User: The target is a glutaredoxin-like protein from Auchenorrhyncha.

Target sequence: MEEKPKGLPRLKLYTKDPCPLCDELKEQLAPYQDRLQIVPVDITAPENSQYRKLYRYEIPVVFLEDRFVCKHRLDVSALERRLSQLEALQ

Starting binder: SDEEEEDKIDHIVQYWSYLLGNISYEIAEKIAENIKKNGIDPKKIQKILKEIRKLESAEEKKKKLKKLFKMVGMDMSDEEIEKMYKAKNQ

Structure prediction before any mutation:
Amino acid sequence: MEEKPKGLPRLKLYTKDPCPLCDELKEQLAPYQDRLQIVPVDITAPENSQYRKLYRYEIPVVFLEDRFVCKHRLDVSALERRLSQLEALQ
Amino acid sequence: SDEEEEDKIDHIVQYWSYLLGNISYEIAEKIAENIKKNGIDPKKIQKILKEIRKLESAEEKKKKLKKLFKMVGMDMSDEEIEKMYKAKNQ
């Protein structure tokens, strides 16, 4: 009988293990779990070699619905602005 | 191993990029190259970066980052540091 809201915005987090800064950003995203679908993308995985080249020094890197939001650290203002726009269309 | 050393250097450059906020990939690569080429102890750099993060003054952070650039063989001007410390931290 449980229904989840359709169309929670997808947030891609480009990351790896170990990555302490990525872990910090994940912790900052914890309050957003009911507003976002958080999708980690491991840049060291063989299928992600193109992202490893792009993001090696940039991680953590955040995209919301395939649009860039921030890199290195969480930009809460940018995230909230983009997320509020998406939620208004729901 | 060589792989473990590369991971340590990568983390250092990621953390350096985190502190500055607007670093080019070219400068990030040069930092990594200079640490490796000059045989600089990554643990020493990591300690300094952690100390810089704890500072509350942007001016003190920039001053210490300039010294850290010099330590790895990069002579950055005040203007160059200011440009790198601009968009994400303000």
């Amino acid at each position: 009988m449980e229904e989840k809201p359709k169309g929670l915005p997808r947030l891609k987090l480009y990351t790896k293990d170990p990555c302490p800064l990525c872990d910090e950003l994940k912790e900052q995203l914890a309050p957003y779990q009911d507003r976002l679908q958080i999708v980690p993308v491991d840049i060291t995985a063989p299928e992600n070699s193109q992202y490893r080249k792009l993001y090696r020094y940039e991680i953590p890197v955040v995209f919301l619905e395939d649009r860039f939001v921030c890199k290195h650290r969480l930009d809460v203002s940018a995230l909230e602005r983009r997320l509020s726009q998406l939620e208004a269309l729901q | 191993s060589d792989e473990e050393e590369e991971d340590k250097i990568d983390h250092i450059v990621q953390y350096w990029s985190y502190l500055l906020g607007n670093i080019s990939y070219e400068i990030a690569e040069k930092i990594a190259e200079n640490i490796k080429k000059n045989g600089i102890d990554p643990k020493k750099i990591q300690k300094i970066l952690k100390e810089i993060r704890k500072l509350e003054s942007a001016e003190e952070k920039k001053k210490k980052l300039k010294k850290l650039f010099k330590m790895v063989g990069m002579d950055m001007s005040d203007e160059e540091i200011e440009k790198m410390y601009k968009a994400k931290n303000q």

All structures and binding effects discussed here are computed, not measured.

What do the mutations Ala87Tyr and Lys88Arg do in the binder's terminal loop?

Reply: The modelled interface improves, making this candidate the template. Neither original residue holds a steady contact, but Tyr87 packs against and hydrogen-bonds to target Arg73. Arg88 finds no partner, so the tyrosine is the likelier contributor.

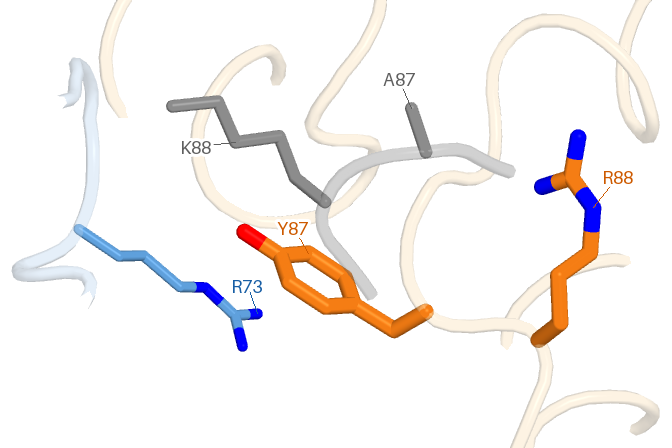
Ala87Tyr and Lys88Arg near target Arg73, with old side chains gray, new ones orange and target residues blue. In every panel, a dashed line is a polar contact in that particular model; the text counts only contacts that most of the models share.

User: What about Asp7Ser and Gln14Asn in helix 1?

Reply: The modelled interface deteriorates sharply. Position 7 trades its salt bridge with target Lys16 for a hydrogen bond. The shorter Asn14 bonds to the target backbone at Tyr57 and Ile59 instead of Arg56, and binder Tyr87 loses target Arg73. Either mutation could be responsible.

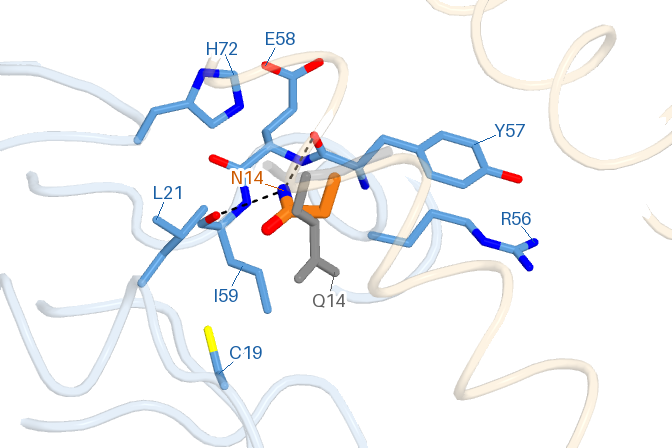
Gln14Asn with target Arg56, Tyr57 and Ile59.

User: And Ser17Val in helix 1 with Tyr87Trp?

Reply: This is computed to be strongly unfavorable, with no reliable placement of the binder. Ser17 only grazes target Tyr57 and His72, so branched valine may crowd that spot, while tryptophan could disturb the Arg73 contact.

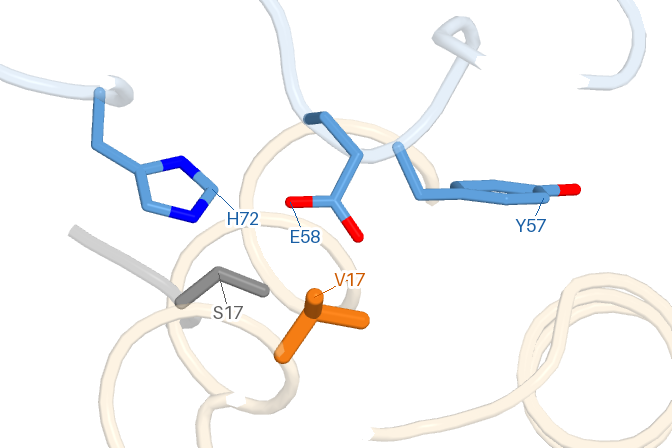
Ser17Val with target Tyr57 and His72.

User: How do Gly21Ala, in the loop after helix 1, and Glu29Tyr, in helix 2, fare?

Reply: The modelled interface deteriorates greatly, and the binding arrangement becomes uncertain. In the template, Gly21 skims target His72 and Glu29 rests against target Tyr57. The loop may need glycine's flexibility, but contacts cannot settle that.

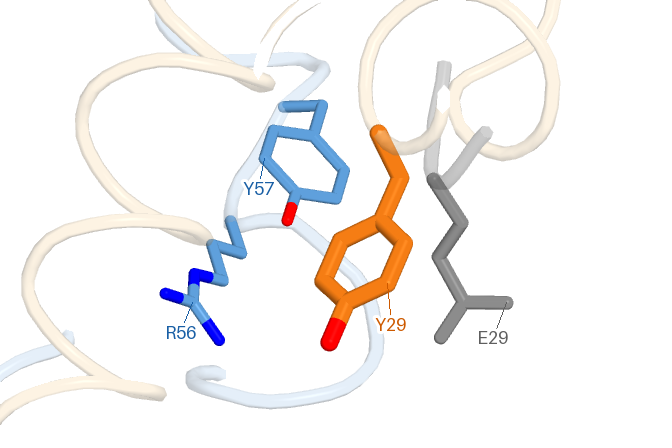
Glu29Tyr overlaid on the template's pose, beside target Arg56 and Tyr57.

User: What happens with His11Asn in helix 1 and Ala28Lys in helix 2?

Reply: The pair is computed to be favorable and joins the template. Where histidine lay against target Pro20, Asn11 hydrogen-bonds to target Lys16 and the Pro18 backbone. Lys28 keeps alanine's packing on target Tyr57 and reaches further, forming a salt bridge with Glu58 and a hydrogen bond with His72. These gains plausibly outweigh repulsion from the target's nearby Lys71.

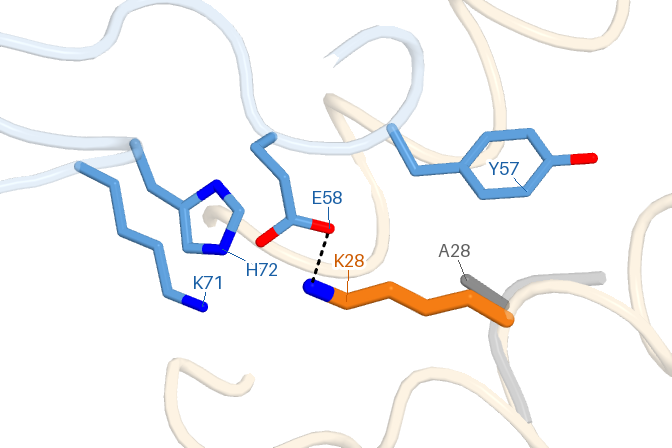
Ala28Lys among target Tyr57, Glu58, Lys71 and His72.

User: Suppose Lys28Ile is combined with Tyr87Asn?

Reply: The modelled interface deteriorates heavily. Ile28 still touches target Tyr57 but cannot make lysine's bonds to Glu58 and His72. Asn87 loses target Arg73, which now has the binder's like-charged Arg88 nearby. Both sites probably contribute.

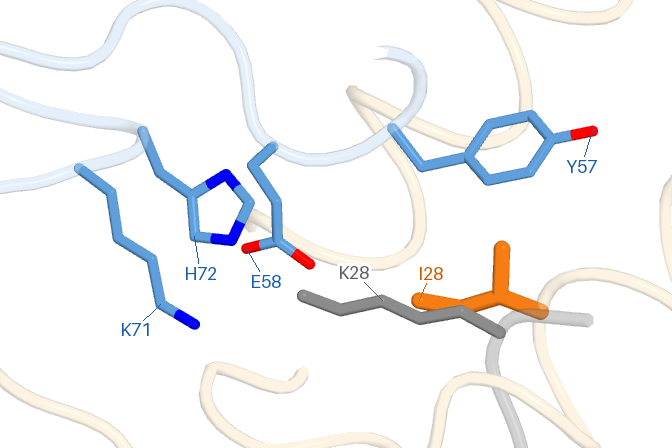
Lys28Ile with target Tyr57, Glu58 and His72.

User: What about Asn11Val with Ala32Asn in helix 2?

Reply: The modelled interface is essentially unchanged, and the template stays. Val11 replaces hydrogen bonds with nonpolar packing against target Pro18 and Pro20. Asn32 makes the opposite trade at target Tyr57. Gains and losses may cancel.

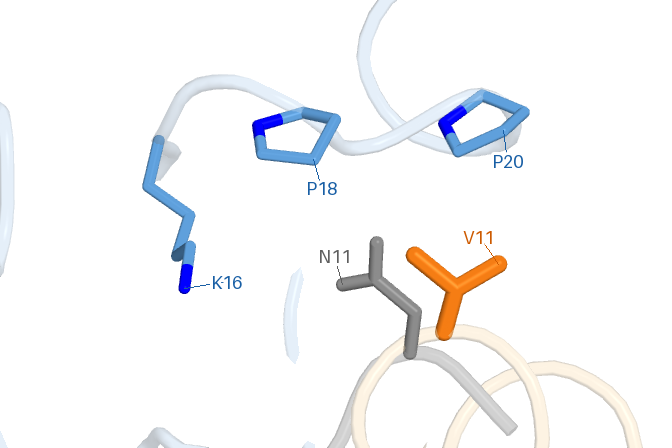
Asn11Val near target Lys16, Pro18 and Pro20.

User: And Asn11Leu with Leu19Val, both in helix 1?

Reply: They are computed to be highly unfavorable, leaving no dependable pose. Leucine cannot reproduce Asn11's hydrogen bonds, though valine's tolerance there suggests another cause, perhaps shape. Leu19 hardly meets target Arg73, so replacing it might instead disturb the binder's fold.

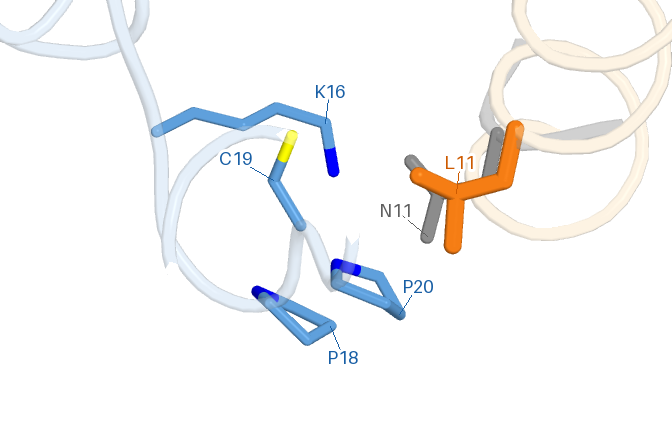
Asn11Leu with target Lys16, Pro18 and Pro20.

User: How does helix 2 take Tyr25Phe and Ala32Leu?

Reply: The modelled interface deteriorates. Both positions still pack against target Tyr57, while binder Lys28 loses its hydrogen bond to target His72. The missing hydroxyl or the added bulk may matter, but the contacts offer no clear explanation.

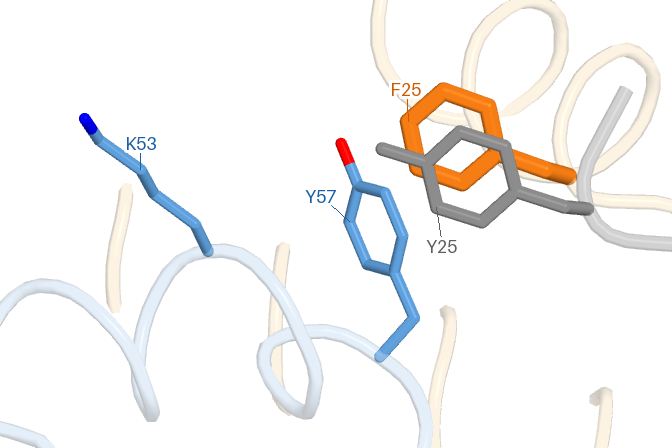
Tyr25Phe beside target Lys53 and Tyr57.

User: What if Ala32Leu comes with Asp7Trp?

Reply: That is computed to be very unfavorable. Trp7 spreads across target Lys16, Ile43, Thr44 and Arg52 but gives up the Lys16 salt bridge, while Leu32 stays on Tyr57. Binder Lys28 and Tyr87 also lose contacts, so the large ring may shift the binder.

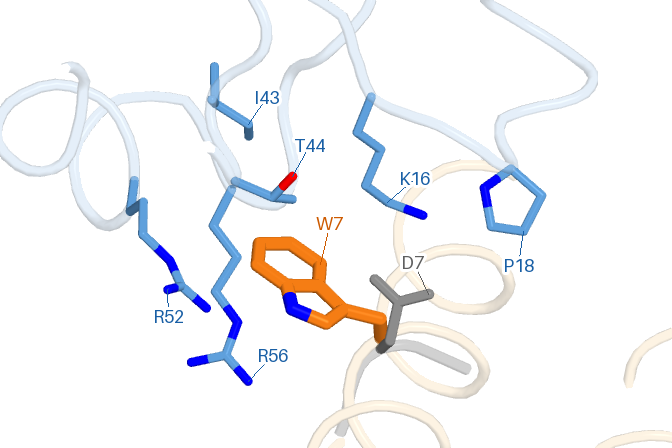
Asp7Trp among target Lys16, Ile43, Thr44 and Arg52.

User: What do Glu6Asp and Tyr18Val do in helix 1?

Reply: The modelled interface deteriorates markedly. The shorter Asp6 loses the salt bridge to target Arg56. Val18 still touches target Leu21 and Arg73, but the backbone hydrogen bond to Arg73 disappears, as does binder Tyr15's packing on Leu21. Valine may be too small for this site.

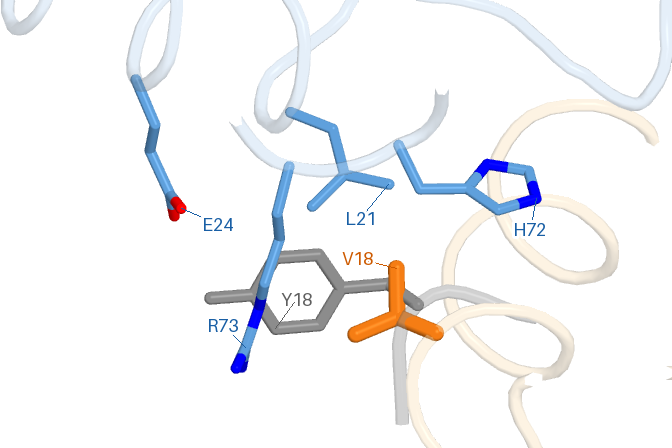
Tyr18Val with target Leu21, His72 and Arg73.

User: And Ser17Leu with Leu19Phe?

Reply: The outcome is computed to be severely unfavorable, without a trustworthy pose. The template's Ser17 sits against target His72, while Leu19 only brushes Arg73. Both replacements add bulk, which may not fit.

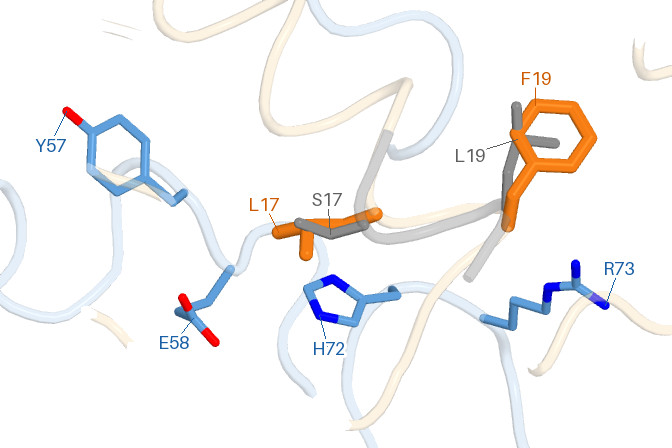
Ser17Leu and Leu19Phe overlaid on the template's pose, near target His72 and Arg73.

User: How about Glu6Lys and Tyr18Trp?

Reply: The modelled interface holds about level, so the template is retained. Lys6 turns a salt bridge with target Arg56 into a meeting of like charges. Trp18 keeps tyrosine's contacts and adds packing and a hydrogen bond at target His72, possibly compensating.

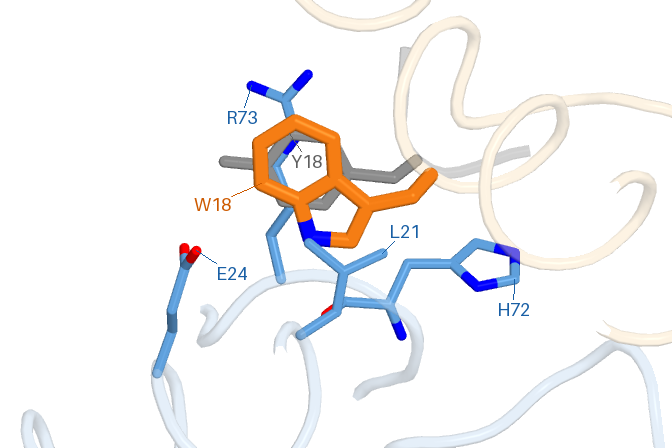
Tyr18Trp with target Leu21, His72 and Arg73.

User: What comes of Val13Leu in helix 1 and Glu29Leu in helix 2?

Reply: They are computed to be roughly neutral and are not carried forward. Leu13 packs against target Tyr57 as valine does, and position 29 remains at that ring's fringe. The added nonpolar surface finds no new partner.

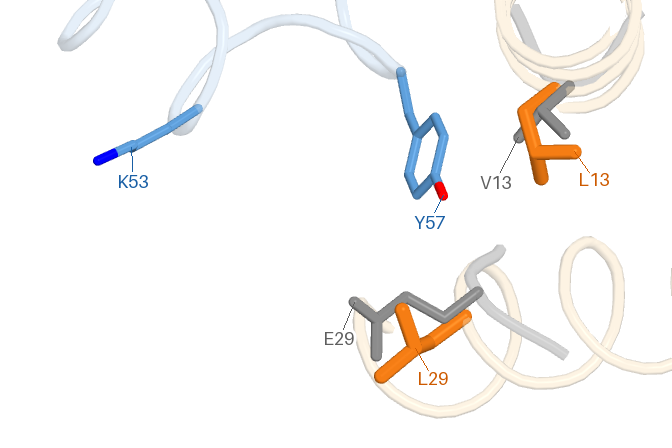
Val13Leu and Glu29Leu around target Tyr57.

User: And Asp10Ala in helix 1 with Arg53Tyr in helix 3?

Reply: The modelled interface deteriorates substantially. Ala10 keeps contact with target Tyr57 but loses the salt bridge to Arg56. Binder position 53 loses its bridge to target Glu24 and gains nothing. Removing both charge pairs is the likely cause, though their shares are unknown.

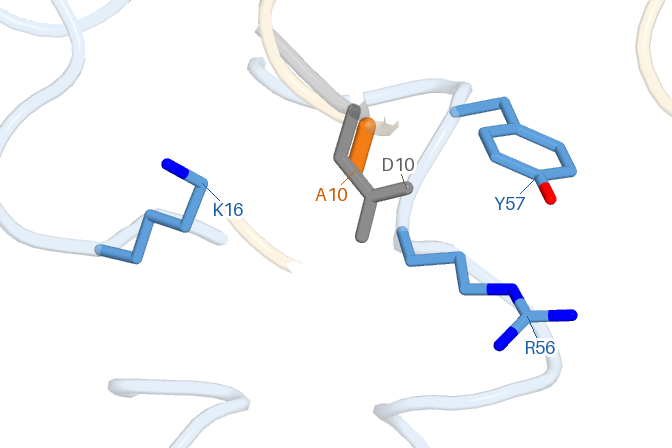
Asp10Ala with target Arg56 and Tyr57.

User: What about Asp7Ser with Ser17Gly?

Reply: The modelled interface improves, and this becomes the template. Ser7 replaces the salt bridge to target Lys16 with side-chain and backbone hydrogen bonds. Gly17 makes less contact with target His72, while binder Tyr18 now packs against it, perhaps using the freed space. Asp7Ser's showing here points toward Gln14Asn as the earlier problem, although the templates differ.

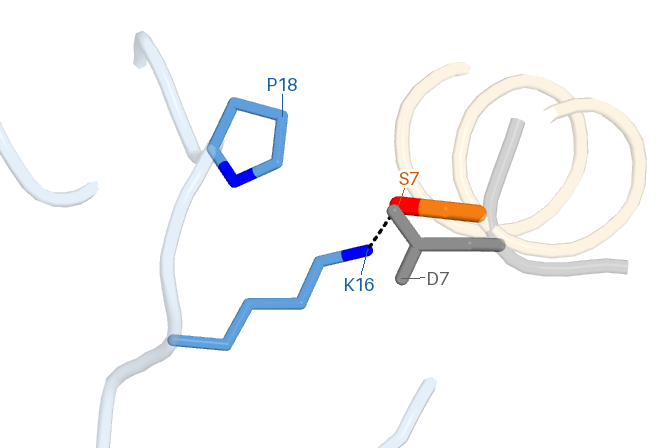
Asp7Ser near target Lys16 and Pro18.

User: Which design is best overall?

Reply: It is this template, carrying Asp7Ser, His11Asn, Ser17Gly, Ala28Lys, Ala87Tyr and Lys88Arg. Its modelled interface improves greatly on the start and is predicted with confidence.

Final binder: SDEEEESKIDNIVQYWGYLLGNISYEIKEKIAENIKKNGIDPKKIQKILKEIRKLESAEEKKKKLKKLFKMVGMDMSDEEIEKMYKYRNQ

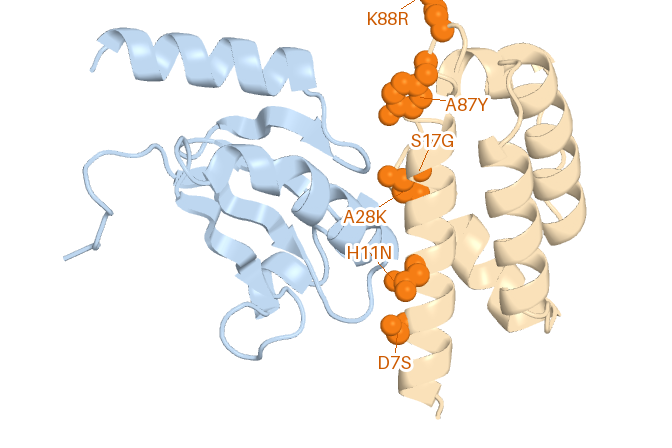
The final complex, with the target pale blue, the binder pale orange and mutated side chains as orange spheres.

User: What does this target want from a binder?

Reply: The predictions favor surrounding target Tyr57 with binder Val13, Gln14, Tyr25, Lys28 and Ala32. Gln14 and Tyr25 also hydrogen-bond to the target backbone. A large aromatic at binder position 18 suits target Leu21, His72 and Arg73, flanked by binder Tyr15 on Leu21 and Tyr87 on Arg73.

They also favor complementary charges: binder Glu6 and Asp10 for target Arg56, binder Lys28 for Glu58, and binder Arg53 for Glu24. Small polar residues at binder positions 7 and 11 suit target Lys16, although valine is tolerated at 11.

Candidates fare poorly with more bulk at binder positions 7 or 17, leucine at 32, shorter side chains at 14 or 18, or replacements for Leu19, Gly21 or Tyr87. Because the mutations come in pairs, these preferences remain inferences.